Side-chain changes in a nanobody designed against acetolactate synthase

Our target is acetolactate synthase from Amylibacter: MIKYGAIGLLAFAGGAMAQPVPDLPSGLVVQLYDLRQIVEDGEPSLLYLGFLADDLSSVEYETASVDLDYLCENFALAEVAQSGQETDEVSIRIMDQPIAYGDADPDVKQFMSFYDITTGQCTWH

We start from this nanobody, numbered sequentially rather than by an antibody scheme: EVQLVESGGGLVQPGGSLRLSCAASGRSLFRYNVAWFRQAPGQEREFVAGISQGGASTLYADSVRGRFTNSRDNSKNTLYLQMNSLRAEDTAVYYCAAARGRSPPELYDPSYFDYWGQGTLVTVSS

Structure prediction before any mutation:
């Protein structure tokens, strides 16, 4: 049965092998839900990553921000390198219910960060 | 550059409703913190409502909570303010504002924002 609108279309391209989602510093368990390369005229190129968490009800922003930074450094940068595409920015969302890219849903608890990665490291925007 | 153009202002009776739009061009608002401010004559600009980048969180001034709904449609690159149960004290010029920013954004502070629309007048009068 279809539970999520965007069924696990992680482009775990067979050859490049799906990267495992690392254990997060907080112990929060997440799964990669959405991965997109966004290229728009006049904008820096962006890799968007949406992660689903089981339960964010007790997670505070400070804890989530550490996990978001960790995902950028230990998952997103590797995805960029593996893709071979020039990428200027990364954005990461952790959410407890699916939100499609481009949507806003204020009723879903979520945390999100944007990073400049042009130096080879994740620097907050 | 982001350019912002507000519309939807007008004259309305107390208890009425209006929907303001802020159309953005030049850049997608997805990567921006966005907010509505308002300014009555002789007053400083006052925060009304904000949406963080990516739409991750929303925030409202206490004076409008429960009456106004801030939203955005990224496919149209447009921010909306639905204003219900309008009162005379809601009379003001309403401004849309945007900034590239990091969490937590200081959405309350007008000096945080780099881009501003020209404003749209809302008059609530019987």
């Amino acid at each position: 049965m279809i539970k999520y609108g965007a069924i696990g279309l992680l482009a775990f391209a067979g050859g490049a092998m799906a990267q495992p989602v690392p254990d997060l510093p907080s112990g929060l368990v997440v799964q990669l839900y959405d991965l997109r390369q966004i290229v728009e005229d006049g904008e820096p190129s962006l890799l968007y990553l949406g992660f689903l968490a089981d339960d964010l009800s007790s997670v505070e922003y400070e804890t989530a921000s550490v996990d978001l930074d960790y995902l950028c450094e230990n998952f997103a940068l590797a995805e960029v390198a593996q893709s071979g595409q020039e990428t200027d920015e990364v954005s990461i969302r952790i959410m407890d219910q699916p939100i499609a890219y481009g949507d806003a849903d204020p009723d879903v608890k979520q945390f999100m960060s944007f990073y400049d990665i042009t130096t080879g490291q994740c620097t907050w925007h | 550059e982001v350019q912002l153009v507000e519309s939807g202002g007008g004259l309305v009776q107390p208890g009425g409703s209006l929907r303001l739009s802020c159309a953005a061009s030049g850049r997608s608002l997805f990567r921006y913190n966005v907010a509505w401010f308002r300014q009555a004559p002789g007053q400083e600009r006052e925060f009304v409502a904000g949406i963080s980048q990516g739409g991750a969180s929303t925030l409202y001034a206490d004076s409008v909570r429960g009456r106004f709904t801030n939203s955005r449609d990224n496919s149209k690159n447009t921010l909306y303010l639905q204003m219900n149960s309008l009162r005379a004290e809601d009379t003001a010029v309403y401004y849309c504002a945007a900034a590239r920013g990091r969490s937590p954004p200081e959405l309350y502070d007008p000096s945080y924002f780099d881009y501003w629309g020209q404003g749209t007048l809302v008059t609530v009068s019987s």

Every structure and outcome here is computed, so each verdict comes from a prediction and not from an experiment.

We begin with R27N+R31M in CDR1, which is expected to reduce affinity sharply. In the starting design, our template for now, R27 lies against the target's G42 and E43, while R31 forms salt bridges with its E43 and E89. The mutant cannot be placed reliably on the target. Removing two positive charges beside an acidic patch is a likely cause, though we cannot separate the mutations.

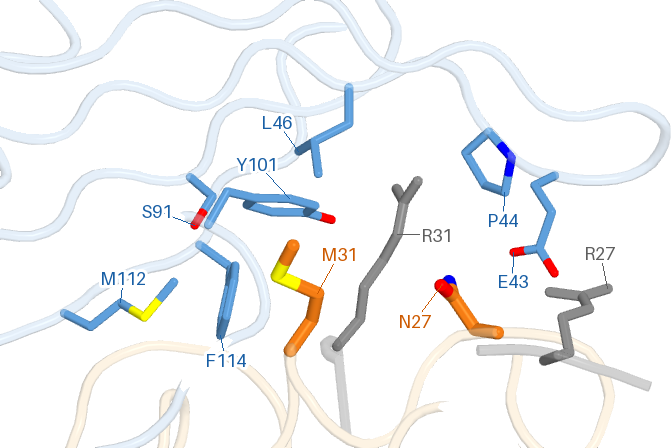
R27N+R31M is shown near target residues E43, P44, L46 and F114, with old side chains in gray, new ones in orange and the target's in blue. Only one of the repeated predictions is pictured each time, with dashes for its possible hydrogen bonds; a bond that most other predictions lack is treated as absent in the text.

In CDR2, A56R gives a predicted loss of affinity. The small alanine rests against the target's Q110. With arginine there is no dependable model of the complex, so we can only suspect that a long, charged side chain is hard to accommodate here.

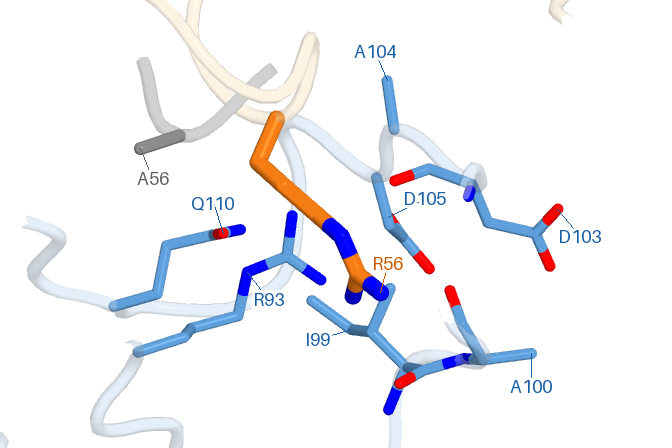
A56R is laid onto the template's pose, near target residues R93, D103, D105 and Q110.

Back in CDR1, S28T is expected to enhance affinity. Serine hydrogen-bonds to the target's E43 through its backbone. Threonine keeps that bond and adds one from its side chain, perhaps because its branched shape holds the hydroxyl toward the carboxylate. This mutant becomes the template.

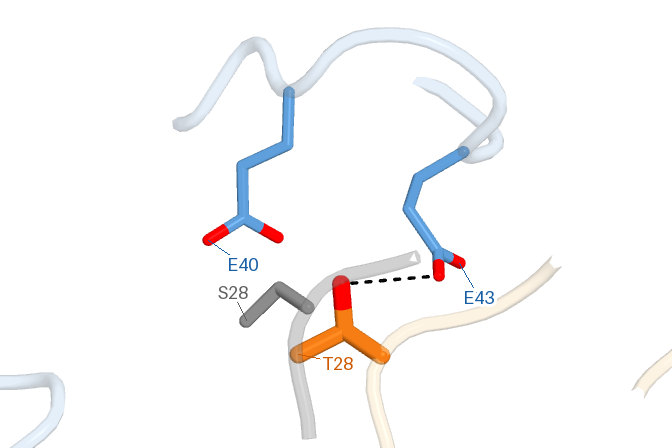
S28T appears beside the target's E40 and E43.

With G101E in CDR3, we expect a weaker binder. Glycine only grazes the target's W124 and H125, and glutamate merely brushes H125. The larger differences lie elsewhere: the binder's R102 gains a hydrogen bond to target S113, but T28 loses its side-chain bond to target E43, and R31 its salt bridge to target E40. The added charge or reduced flexibility may shift how the nanobody sits.

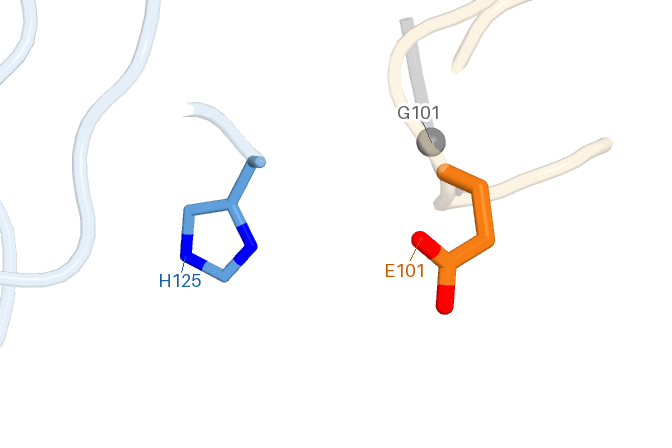
G101E is shown near target H125, with the old binder laid onto the new pose.

Further along that loop, R102V+S103F is expected to hurt binding. In the template, R102 pairs with the target's D69 and leans on its W124, and the backbone of S103 hydrogen-bonds to target Y61. Valine keeps the W124 contact but cannot form the salt bridge, and phenylalanine finds no lasting partner. CDR1 also rearranges, with T28 and R31 losing bonds to target E43 while R27 gains a salt bridge to it. Trading polar anchors for hydrophobic groups seems a poor exchange, though either mutation could be responsible.

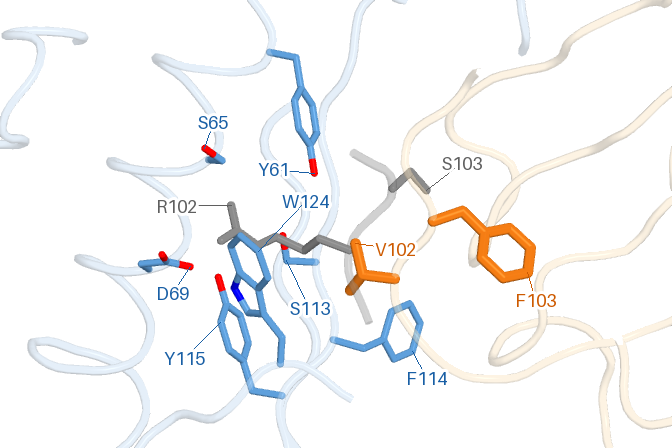
R102V+S103F is shown with target residues including Y61, S65, D69 and W124.

Now take F30W+A56V, which brings a large predicted loss. F30 sits among the target's Y101, G102, M112 and F114, and tryptophan keeps these neighbors while also reaching Y48. Valine extends the contact of position 56 from target Q110 to F111 and M112. Elsewhere, R27 gains a salt bridge to target E43, and T28 loses its side-chain bond there. These contacts hardly explain so large a drop, although the extra bulk at either site may disturb the fit.

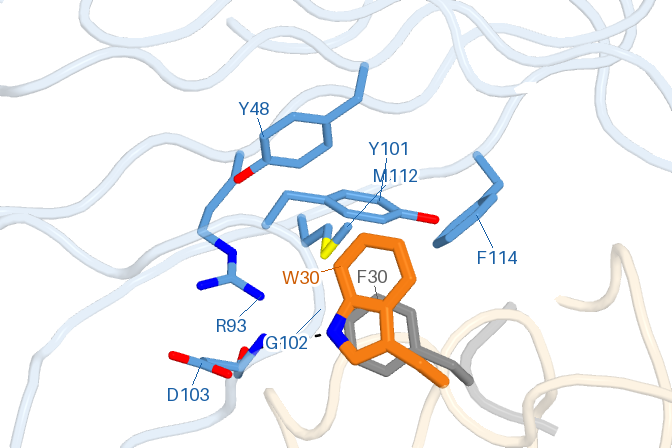
F30W is shown among the target's Y48, Y101, G102, M112 and F114.

The mutant G55A+R100N is expected to be a much weaker binder. G55 only skims the target's A104 and Q110, whereas R100 makes a salt bridge with its E89. No trustworthy pose emerges for the mutant. Asparagine lacks the charge for that bridge, and alanine may strain the CDR2 turn, but we cannot say which matters more.

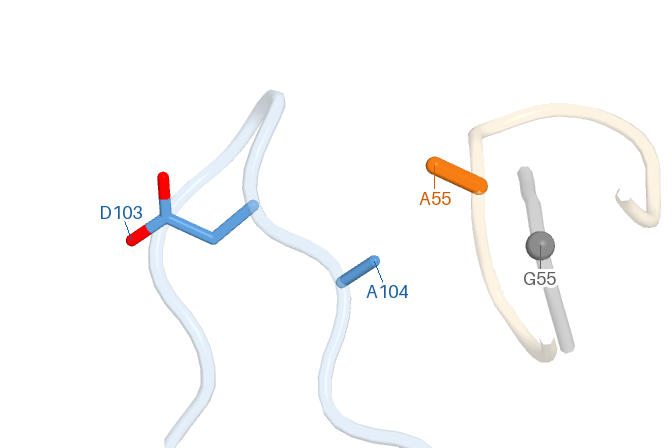
G55A appears next to target residues D103 and A104.

For F30Y+T58I, the prediction is a gain in affinity. Tyrosine keeps the ring against the target's Y101, G102 and F114 and exchanges contact with M112 for D103. It also hydrogen-bonds to target R93 and to the backbone of G102 and D103, which suggests that this site has a polar rim suited to a hydroxyl. In CDR2, T58 has no consistent partner, while isoleucine rests on target P106. This pair alone cannot apportion the credit, and both mutations enter the template.

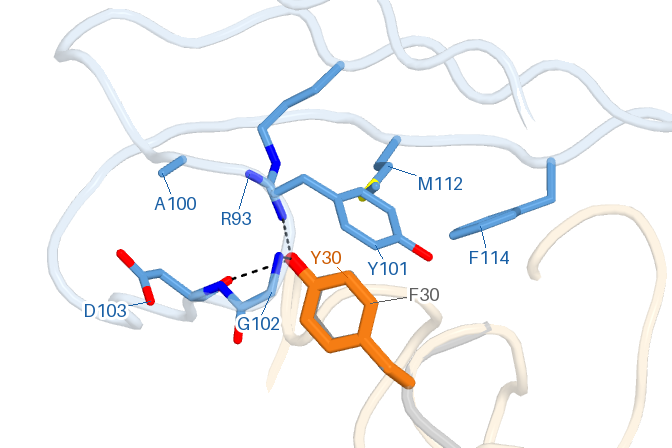
F30Y is shown with the target's R93, Y101, G102, D103 and F114.

At the edge of CDR1, G26D is expected to reduce affinity. Glycine and aspartate alike make only glancing contact with the target's G42. However, the binder's R31 loses its salt bridge to target E43 and picks up a hydrogen bond to target Y101. The effect may be indirect, through the loop's shape or an added negative charge near an acidic surface.

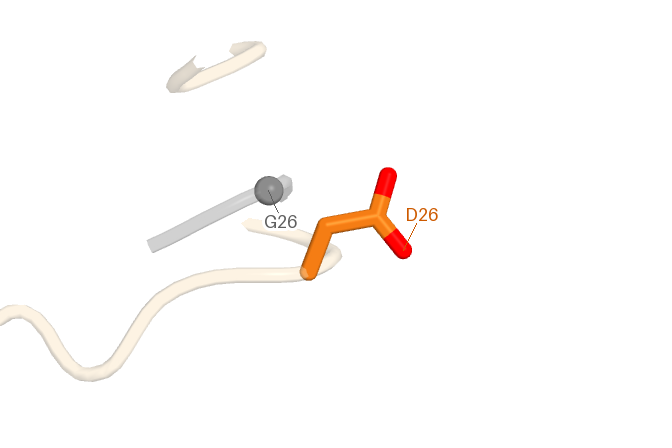
G26D is shown with no target residue close enough to draw.

Combining changes in two loops, T28D+G54H produces a steep predicted loss. T28 holds the target's E43 through both backbone and side chain, and the backbone of G54 bonds to target R93. The mutant's placement is too uncertain to read contacts from. Aspartate could repel E43, and histidine could crowd the area around R93.

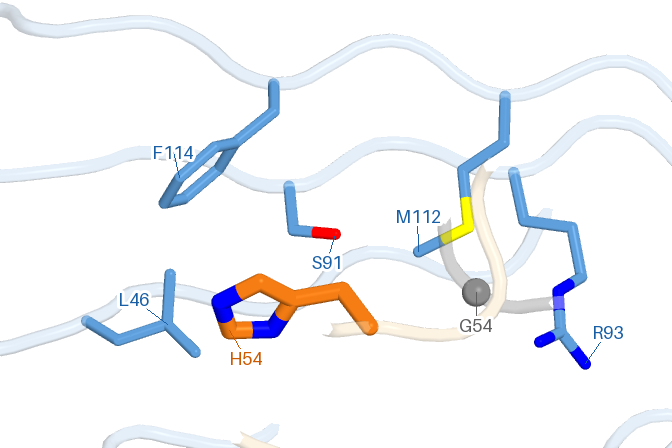
G54H appears among target residues L46, S91, R93, M112 and F114.

What about Y30V? It is expected to hurt binding badly. Valine touches only the target's G102, giving up tyrosine's hydrogen bonds and its contacts with Y101, D103 and F114. The binder's R31 also loses its bridge to target E43, and S103 its bond to target Y61. A short aliphatic side chain apparently can neither fill this site nor satisfy its polar rim.

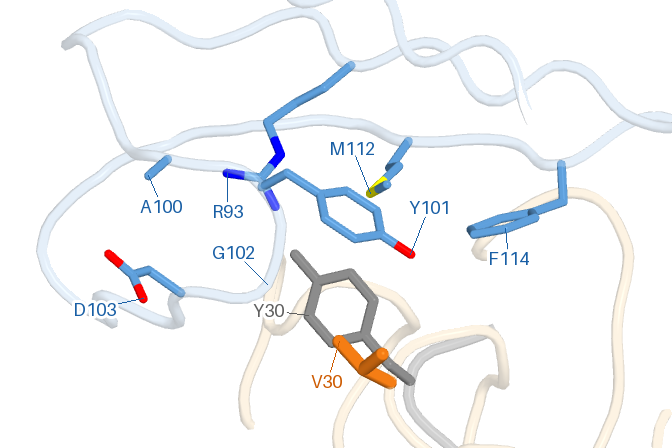
Y30V is shown with target residues R93, Y101, G102, D103 and F114.

With Q53H+R102I, predicted affinity falls a long way. In the template, Q53 lies against the target's F114, and R102 engages its D69 and W124. The mutant settles into no convincing arrangement. Isoleucine cannot pair with D69, and histidine may fit less well against F114, but their contributions remain entangled.

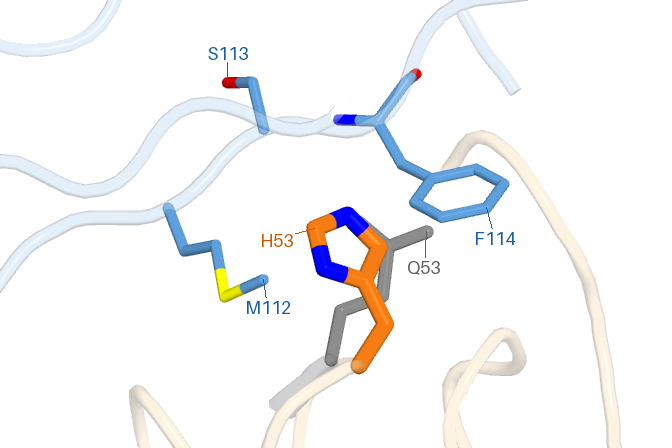
Q53H appears beside the target's M112, S113 and F114.

The reversion I58T is expected to leave affinity about the same. Contact with the target's P106 disappears, as does that between the binder's P105 and target Y61, while R31 gains a hydrogen bond to target Y101. Since this mutant retains Y30, we can infer that F30Y supplies most of the predicted gain from F30Y+T58I. The template keeps I58.

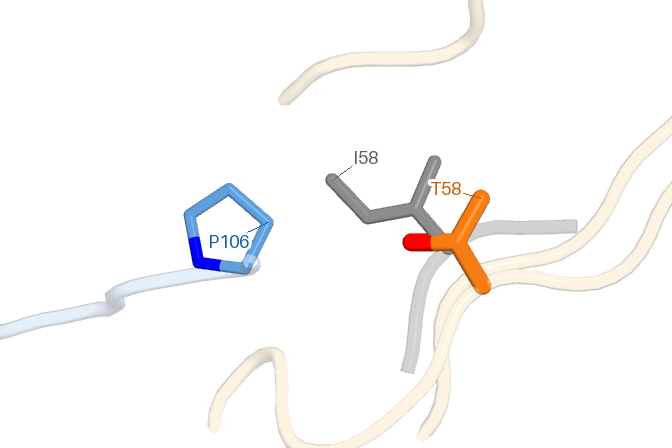
I58T is shown next to target P106.

On its own, G54S is expected to reduce affinity greatly. Glycine makes a backbone hydrogen bond to the target's R93, and with serine the complex can no longer be modelled with confidence. Even a small side chain may be too much here, for lack of room or because the turn needs glycine's backbone freedom. Either reading also fits the mutant carrying G54H.

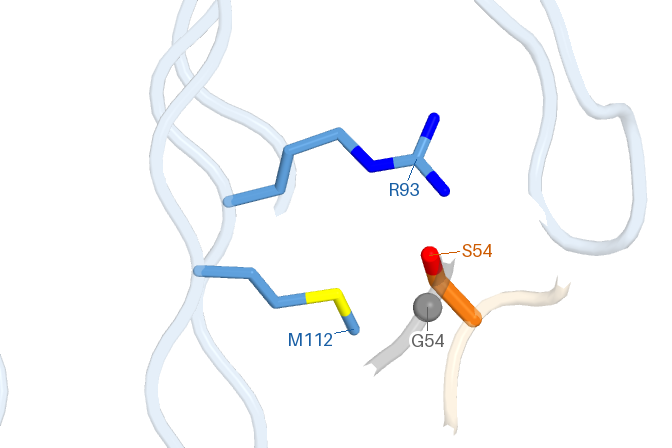
G54S appears with the target's R93 and M112.

Returning to CDR1, T28Q gives a predicted loss. Glutamine still lies against the target's E43 and keeps the backbone bond, but the side-chain bond is gone. Elsewhere, I58 leaves target P106, while R31 and R100 gain contacts with target Y101 and H125, respectively. Like serine, glutamine is polar yet misses the bond that threonine makes, which suggests that geometry matters as well as polarity.

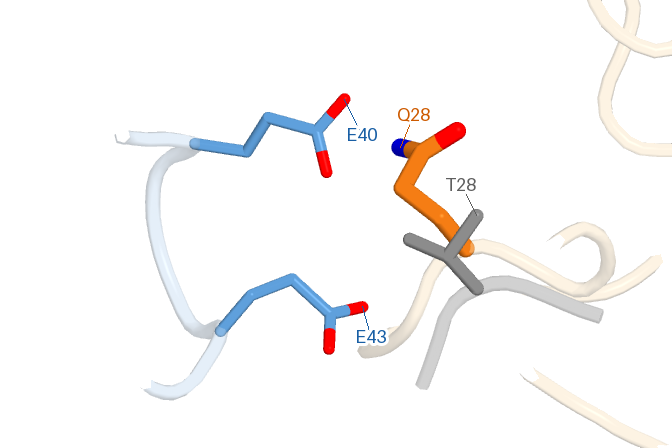
T28Q is shown beside target residues E40 and E43.

The best design of the series is therefore S28T+F30Y+T58I. It is expected to be a much stronger binder than the starting nanobody, although its interface is modelled with only moderate confidence. Here is its sequence: EVQLVESGGGLVQPGGSLRLSCAASGRTLYRYNVAWFRQAPGQEREFVAGISQGGASILYADSVRGRFTNSRDNSKNTLYLQMNSLRAEDTAVYYCAAARGRSPPELYDPSYFDYWGQGTLVTVSS

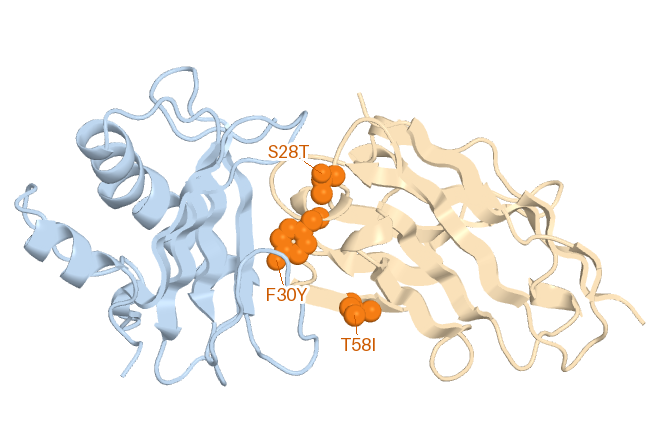
The whole complex has the target in pale blue and the binder in pale orange, with the side chains from S28T, F30Y and T58I as orange spheres.

So what does this target want? In CDR1, the predictions favor threonine at 28 to hydrogen-bond with target E43, and tyrosine at 30 to combine aromatic packing with bonds to target R93 and the nearby backbone. In CDR2 they favor glycine at 54 and a small residue such as alanine at 56, while 58 accepts either isoleucine or threonine. They also favor keeping the arginines that meet the target's acidic residues: R31 at E40, E43 and E89, R100 at E89, and R102 at D69. That evidence comes only from paired mutations, as does the case for keeping R27, Q53, G55 and S103.

The predictions argue against acidic residues in place of the binder's glycines at 26 and 101, a short side chain at 30, and extra bulk across 54 to 56. Overall, they favor well-placed hydroxyls and complementary charges over simply enlarging side chains.